The target is a DUF1652 domain-containing protein from Pseudomonas.

Target sequence: MQTYLQAKRILEDSFAPYGCRCTLEADGSMTVQLLAPNSTDVELTVPKIPRQDWNSLRAVARLALELRQTLDLAILQKDRPASAMHQKAS

Starting nanobody, numbered sequentially along the chain: QVQLQESGGGLVQPGGSLRLSCAASGFTFSDNLMNWVRQAPEKGLEWVSAIGGNGRRTYYKDSVKGRFTVSRDNAKNTLYLQMNSLKPEDAAQYYCAKLSYDYYGTELYRGQGTQVTVSS

This is the structural model for those sequences.
């Protein structure tokens, strides 16, 4: 079982070079903000993440992967095309 | 092999609604974050929305929050985008997309797209 502080630590270490700020809300949900490298500029805010999405190591790992994938696509237009990303049509 | 096929585009007036669908095959749909991206003429690809594999978490570009709703039906391997309160700036070719990370880097898979046109 993961506590909030354990989940926060894992998430905040998961997004280099992007920063990650976690906040526990009064209703027990978590808000995660992903930040531009070495900056306070927010690239992505994900509010109201319920406890079941971070209450185990597996849940936190799945959450981290989803956030990383979403961030990669969300910054696509802001940062110009990502140099390592390839596009394929099905 | 990954196959994605979008449908449901069309012509609507400003303020109108459309529901896009995407049929997916060739991968374990429920294990994958799915995305909607769009491209207007002579512009780059723009991310719109995402939904986690189990459908619980949804993600939206700020300009579409409150107007668009992403959803999925894992029993049908289908991704949806409900678009309400459409604006002229939403007009674009819309694509269903997924990322895959492999040894050679990040791969973006998408279908042929479906056209959304918003005009009075």
């Amino acid at each position: 079982m993961q506590t909030y502080l354990q989940a926060k630590r894992i998430l905040e270490d998961s997004f280099a070079p992007y920063g990650c700020r976690c906040t526990l809300e009064a209703d027990g949900s978590m808000t995660v903000q992903l930040l531009a490298p070495n900056s306070t500029d927010v690239e992505l805010t994900v509010p109201k993440i319920p406890r079941q999405d971070w209450n185990s190591l597996r849940a936190v790992a799945r959450l981290a992967l989803e956030l990383r994938q979403t961030l990669d696509l969300a910054i696509l237009q802001k940062d110009r095309p990502a140099s390592a990303m390839h596009q394929k049509a099905s | 092999q990954v196959q994605l096929q979008e449908s449901g585009g069309g012509l609507v007036q400003p303020g109108g609604s459309l529901r896009l669908s995407c049929a997916a095959s060739g991968f374990t749909f429920s294990d994958n974050l799915m995305n909607w991206v769009r491209q207007a003429p002579e512009k780059g690809l723009e991310w719109v929305s995402a939904i986690g594999g189990n459908g619980r978490r949804t993600y939206y570009k700020d300009s579409v929050k409150g107007r668009f709703t992403v959803s999925r039906d894992n029993a049908k391997n289908t991704l949806y985008l409900q678009m309400n309160s459409l604006k002229p700036e939403d007009a674009a070719q819309y694509y269903c997309a997924k990322l895959s990370y492999d040894y050679y880097g990040t791969e973006l898979y998408r279908g042929q797209g479906t056209q959304v046109t918003v005009s009075s």

All structures here were predicted, and every outcome was computed from those models rather than measured.

## Variant 1: G52→S

The CDR2 swap G52→S left predicted binding essentially unchanged, so the starting design remained the incumbent. Glycine and serine both only grazed target E66, and the hydroxyl found no partner. Elsewhere, binder E107 lost its salt bridge to target K88.

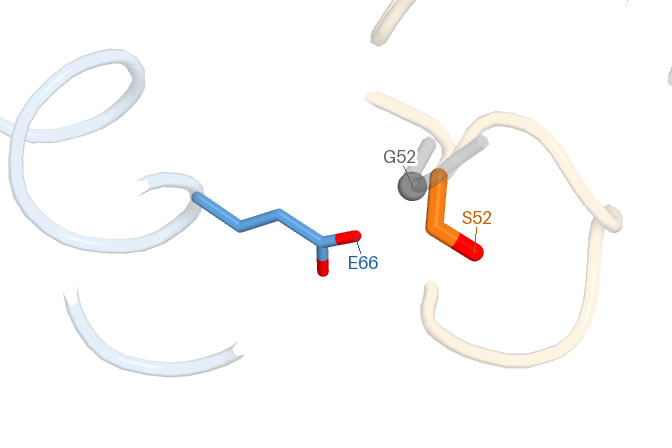
G52→S beside target E66, with the old side chain gray, the new one orange and target residues blue. Throughout, dashed lines are the polar contacts of just the one model drawn; the description keeps to bonds found in a majority of the models.

## Variant 2: L99→V

L99→V in CDR3 performed about as well as the incumbent in silico and was not kept. Leucine lay against target Q69, L73 and M85. The shorter valine held the two helical residues but no longer reached M85, which suggests that this contact was dispensable.

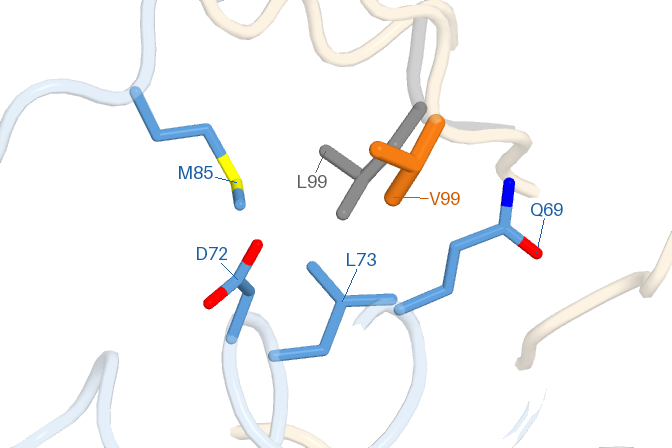
L99→V with target Q69, D72, L73 and M85.

## Variant 3: L33→Y, L108→Q

Pairing L33→Y in CDR1 with L108→Q in CDR3 was strongly disfavored by the calculation. Binder L33 had rested on target E66 and Q69, while L108 touched target Q87 and paired its backbone with H86 and K88. The variant could not be placed reliably, leaving each swap's share of the damage unclear.

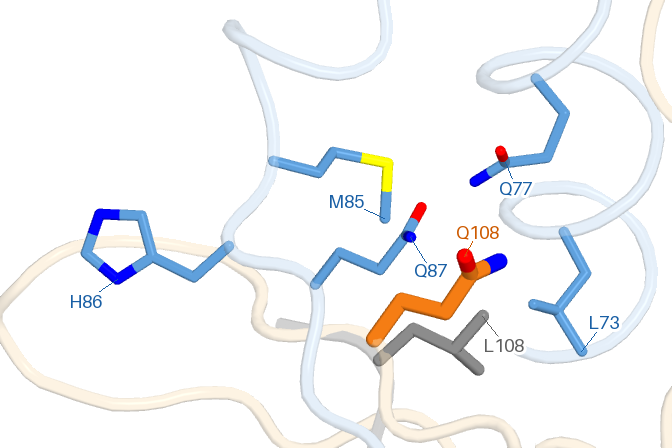
L108→Q near target M85, H86 and Q87.

## Variant 4: Y59→W, L99→Y

Y59→W in CDR2, together with L99→Y, was predicted to impair binding severely. Binder Y59 had contacted target V46, L67 and T70 and hydrogen-bonded to E66. No dependable complex emerged. Losing that hydroxyl, or crowding the target helix with larger rings at either position, might explain why.

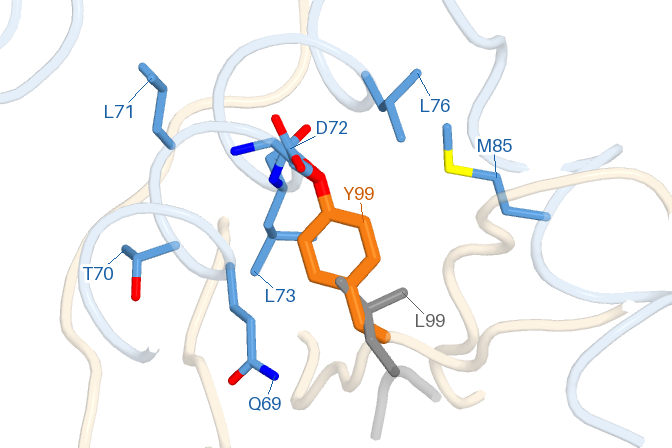
L99→Y among target Q69, D72, L73 and M85.

## Variant 5: L33→W

With L33→W alone, the nanobody was expected to be a much weaker binder. Its position on the target became uncertain. The space leucine had occupied against target E66 and Q69 was probably too tight for a large aromatic ring, which would also fit the earlier tyrosine result.

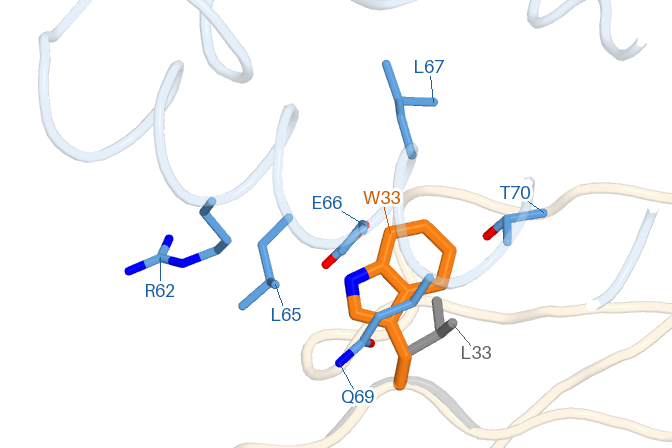
L33→W laid onto the incumbent's pose, near target L65, E66, Q69 and T70.

## Variant 6: A50→L, R57→Q, Y101→G

The CDR2 swaps A50→L and R57→Q, with Y101→G in CDR3, greatly underperformed in silico. Binder A50 had only brushed target T70, but R57 had formed salt bridges with target D53 and E66, and binder Y101 had hydrogen-bonded to target D72. Neutral glutamine and glycine cannot reproduce those interactions, a plausible reason that no clear binding mode appeared.

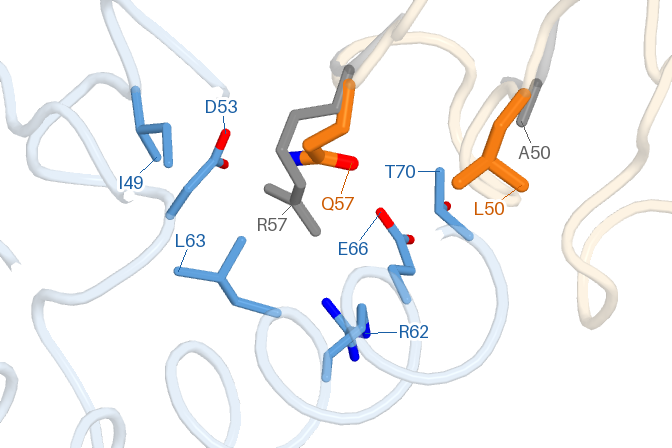
R57→Q and A50→L laid onto the incumbent's pose, with target D53, L63, E66 and T70.

## Variant 7: A50→P, L99→Q, Y104→R

The calculation heavily disfavored A50→P combined with L99→Q and Y104→R. Binder A50 and CDR3's Y104 had made only glancing contact with target T70 and H86, respectively, whereas binder L99 had met the hydrophobic L73 and M85 of the target. A polar amide there, or backbone strain from proline, could be costly, but the modelled complex was too uncertain to tell.

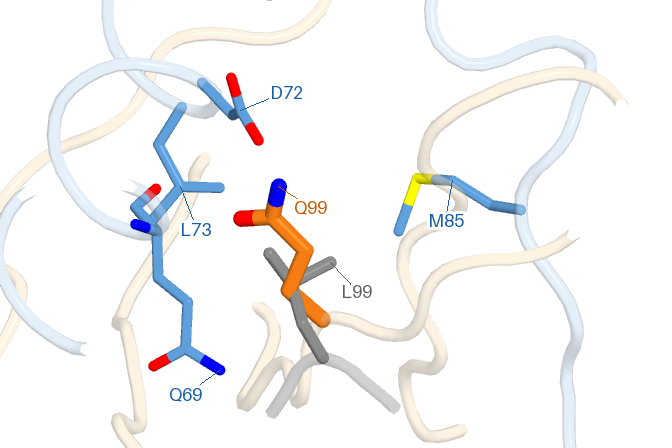
L99→Q with target Q69, D72, L73 and M85.

## Variant 8: T106→F

T106→F in CDR3 made little difference to predicted binding, and the incumbent stood. Threonine had touched target M85 and shared a backbone hydrogen bond with H86; phenylalanine leaned on target D72 instead. Binder W47 gained contact with target L44 while binder L99 lost target M85, so gains and losses may have cancelled.

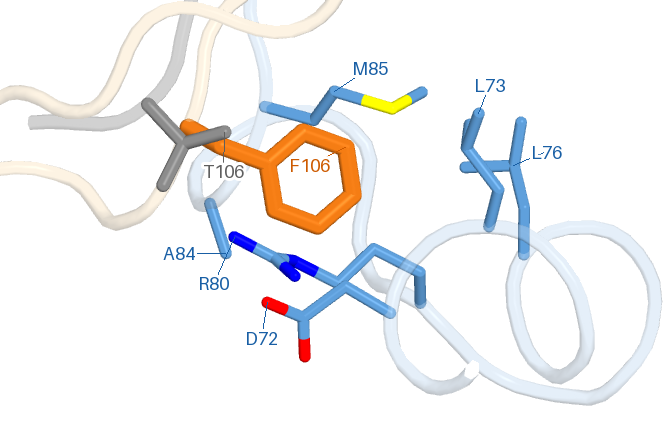
T106→F among target D72, L73, L76 and M85.

## Variant 9: E107→T

The CDR3 swap E107→T was predicted to improve binding greatly, and this variant became the incumbent. Glutamate had hydrogen-bonded to target H86 and formed a salt bridge with K88. Threonine gave up both bonds but stayed against both residues. Binder Y59 gained packing against target E66 and binder R110 against target A89, while binder R57 left target L63.

These contacts do not readily explain so large a gain. One possibility is that β-branched threonine, which favors an extended backbone, steadied the stretch of CDR3 that paired with the target strand.

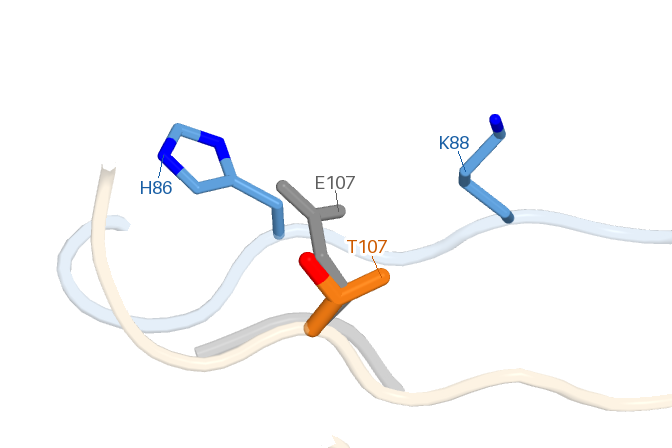
E107→T beside target H86 and K88.

## Variant 10: L33→N, Y103→D, Y104→D

Adding L33→N, Y103→D and Y104→D gave a variant that outperformed the incumbent in silico, and all three were carried forward. Binder N33 still lay against target E66 and now hydrogen-bonded to Q69, a sensible match of a small amide to a polar helix face. Neither CDR3 aspartate held a lasting target contact. Binder L99 added a backbone hydrogen bond to target Q69, and binder Y101 reached target R68. The asparagine offers the most visible explanation, but its effect was not isolated.

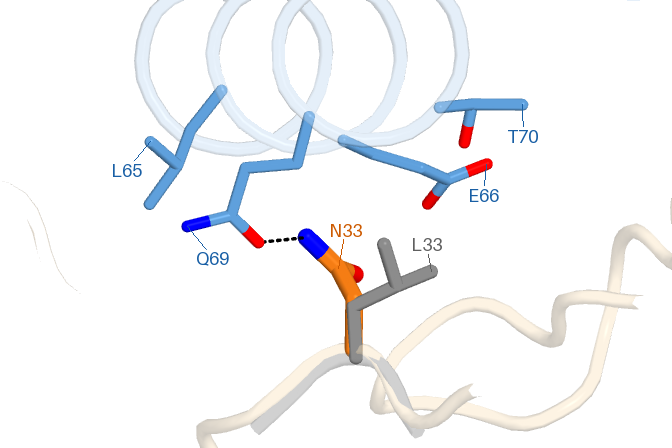
L33→N with target L65, E66, Q69 and T70.

## Variant 11: R56→K, L99→M

R56→K in CDR2 plus L99→M was expected to yield a far weaker binder. Arginine had touched target Q52 and formed a salt bridge with D53, yet lysine, despite its equal charge, made no stable contact. Methionine retained target L73 and M85 but lost both the packing and the backbone hydrogen bond to Q69. A new bond from binder N33 to the backbone of target E66 evidently did not compensate. The shape of either original side chain may have mattered.

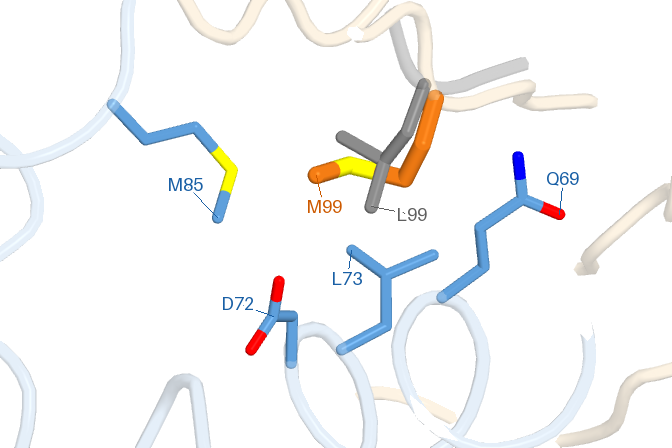
L99→M with target Q69, D72, L73 and M85.

## Variant 12: R57→S

On its own, R57→S was predicted to impair binding sharply. Arginine had rested against target I49 and D53 and bridged the carboxylates of D53 and E66. Serine is too short to span them and carries no charge. The nanobody no longer settled convincingly on the target, suggesting that R57 was an anchor.

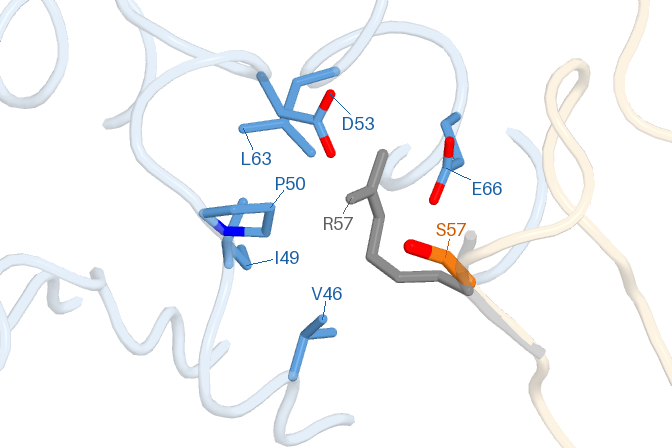
R57→S laid onto the incumbent's pose, near target I49, D53 and E66.

## Variant 13: G53→S, T107→Y

G53→S in CDR2 with T107→Y was favored by the calculation, making this the new incumbent. Serine skimmed target R62 as well as E66, while tyrosine contacted target H86 and K88 as threonine had. An aromatic ring may cover those side chains more fully, and tyrosine is also comfortable in a strand, but neither swap can be credited alone.

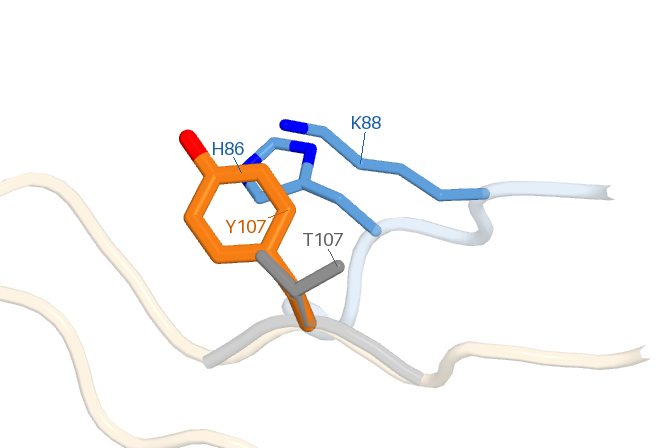
T107→Y beside target H86 and K88.

## Variant 14: G52→Y, Y101→Q, Y109→N

The combination of G52→Y, Y101→Q and Y109→N underperformed by a wide margin in silico. Binder Y101 had spread across target L65, R68 and Q69 while hydrogen-bonding to D72, and CDR3's Y109 had lain along target K88. The variant had no trustworthy bound geometry. The smaller amides may have sacrificed that ring packing, or tyrosine at binder position 52 may have crowded target E66.

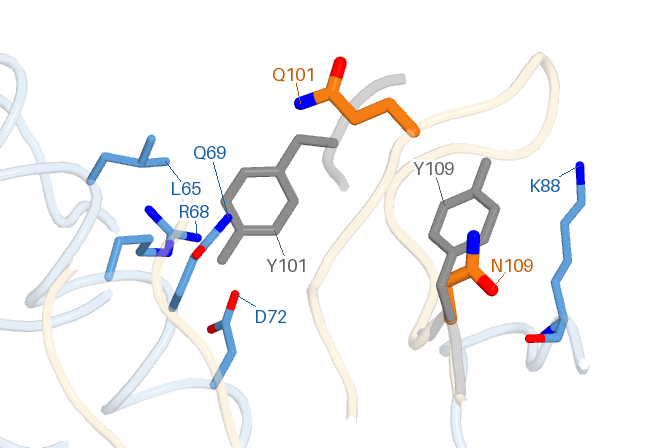
Y101→Q and Y109→N laid onto the incumbent's pose, with target L65, R68, Q69, D72 and K88.

## Variant 15: A50→L

Tried alone, A50→L was about neutral in the calculation and was not adopted. Where alanine had grazed target T70, leucine reached E66 and Q69. Binder R56 gained a hydrogen bond to target Q52, but target E66 lost its packing with binder N33 and its salt bridge with binder R57. This tolerance points toward the other swaps in variant 6, although the background had since changed.

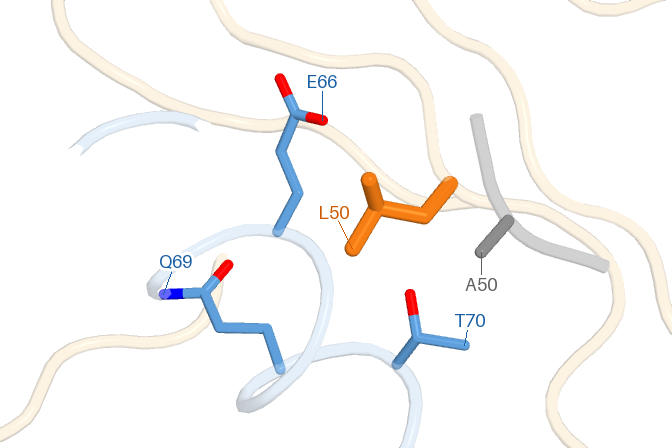
A50→L with target E66, Q69 and T70.

## Variant 16: D31→N, N33→L, L108→D

The CDR1 swaps D31→N and N33→L, with L108→D, were predicted to impair binding greatly and were dropped. The first removed a salt bridge to target R62, and the second a hydrogen bond to target Q69. Binder D108 touched target M85 but lacked leucine's backbone pairing with target H86 and K88. The whole nanobody shifted, and its L4 and L99 lost backbone hydrogen bonds to target S90 and Q69, respectively. Both the helical and strand contacts thus suffered, though no single swap can be blamed.

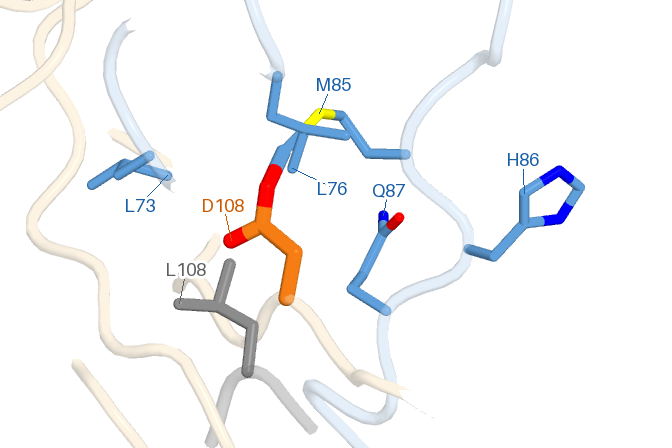
L108→D near target M85, H86 and Q87.

## The resulting design

The best design was variant 13, carrying L33→N, G53→S, Y103→D, Y104→D and E107→Y, the last by way of threonine. It was expected to be a much stronger binder than the start, and its interface was modelled with confidence.

Final sequence: QVQLQESGGGLVQPGGSLRLSCAASGFTFSDNNMNWVRQAPEKGLEWVSAIGSNGRRTYYKDSVKGRFTVSRDNAKNTLYLQMNSLKPEDAAQYYCAKLSYDDDGTYLYRGQGTQVTVSS

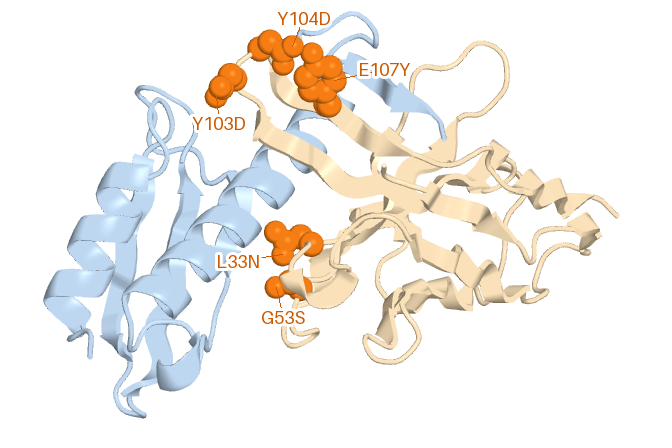
The final complex, with the target pale blue, the binder pale orange and side chains that differ from the start as orange spheres.

## What the predictions favor

Along the target's helices, the predictions favored arginine at binder position 57, bridging target D53 and E66, and probably arginine at 56 as well. The best design also kept tyrosines at 59 and 101, which combined packing with hydrogen bonds to target E66 and D72. Binder position 99 suited a branched aliphatic residue against target Q69 and L73, and position 33 a compact one, with asparagine able to bond to target Q69.

Along target H86 to S90, the favored designs preserved backbone pairing through binder positions 106, 108 and 110. They carried an uncharged, strand-friendly threonine or tyrosine at 107, even at the price of a salt bridge.

The clearest things to avoid were a bulky aromatic at binder position 33 and loss of the arginine at 57. Polar replacements for binder L108 and removal of its tyrosines at 59, 101 or 109 were also disfavored, though only ever tested alongside other swaps.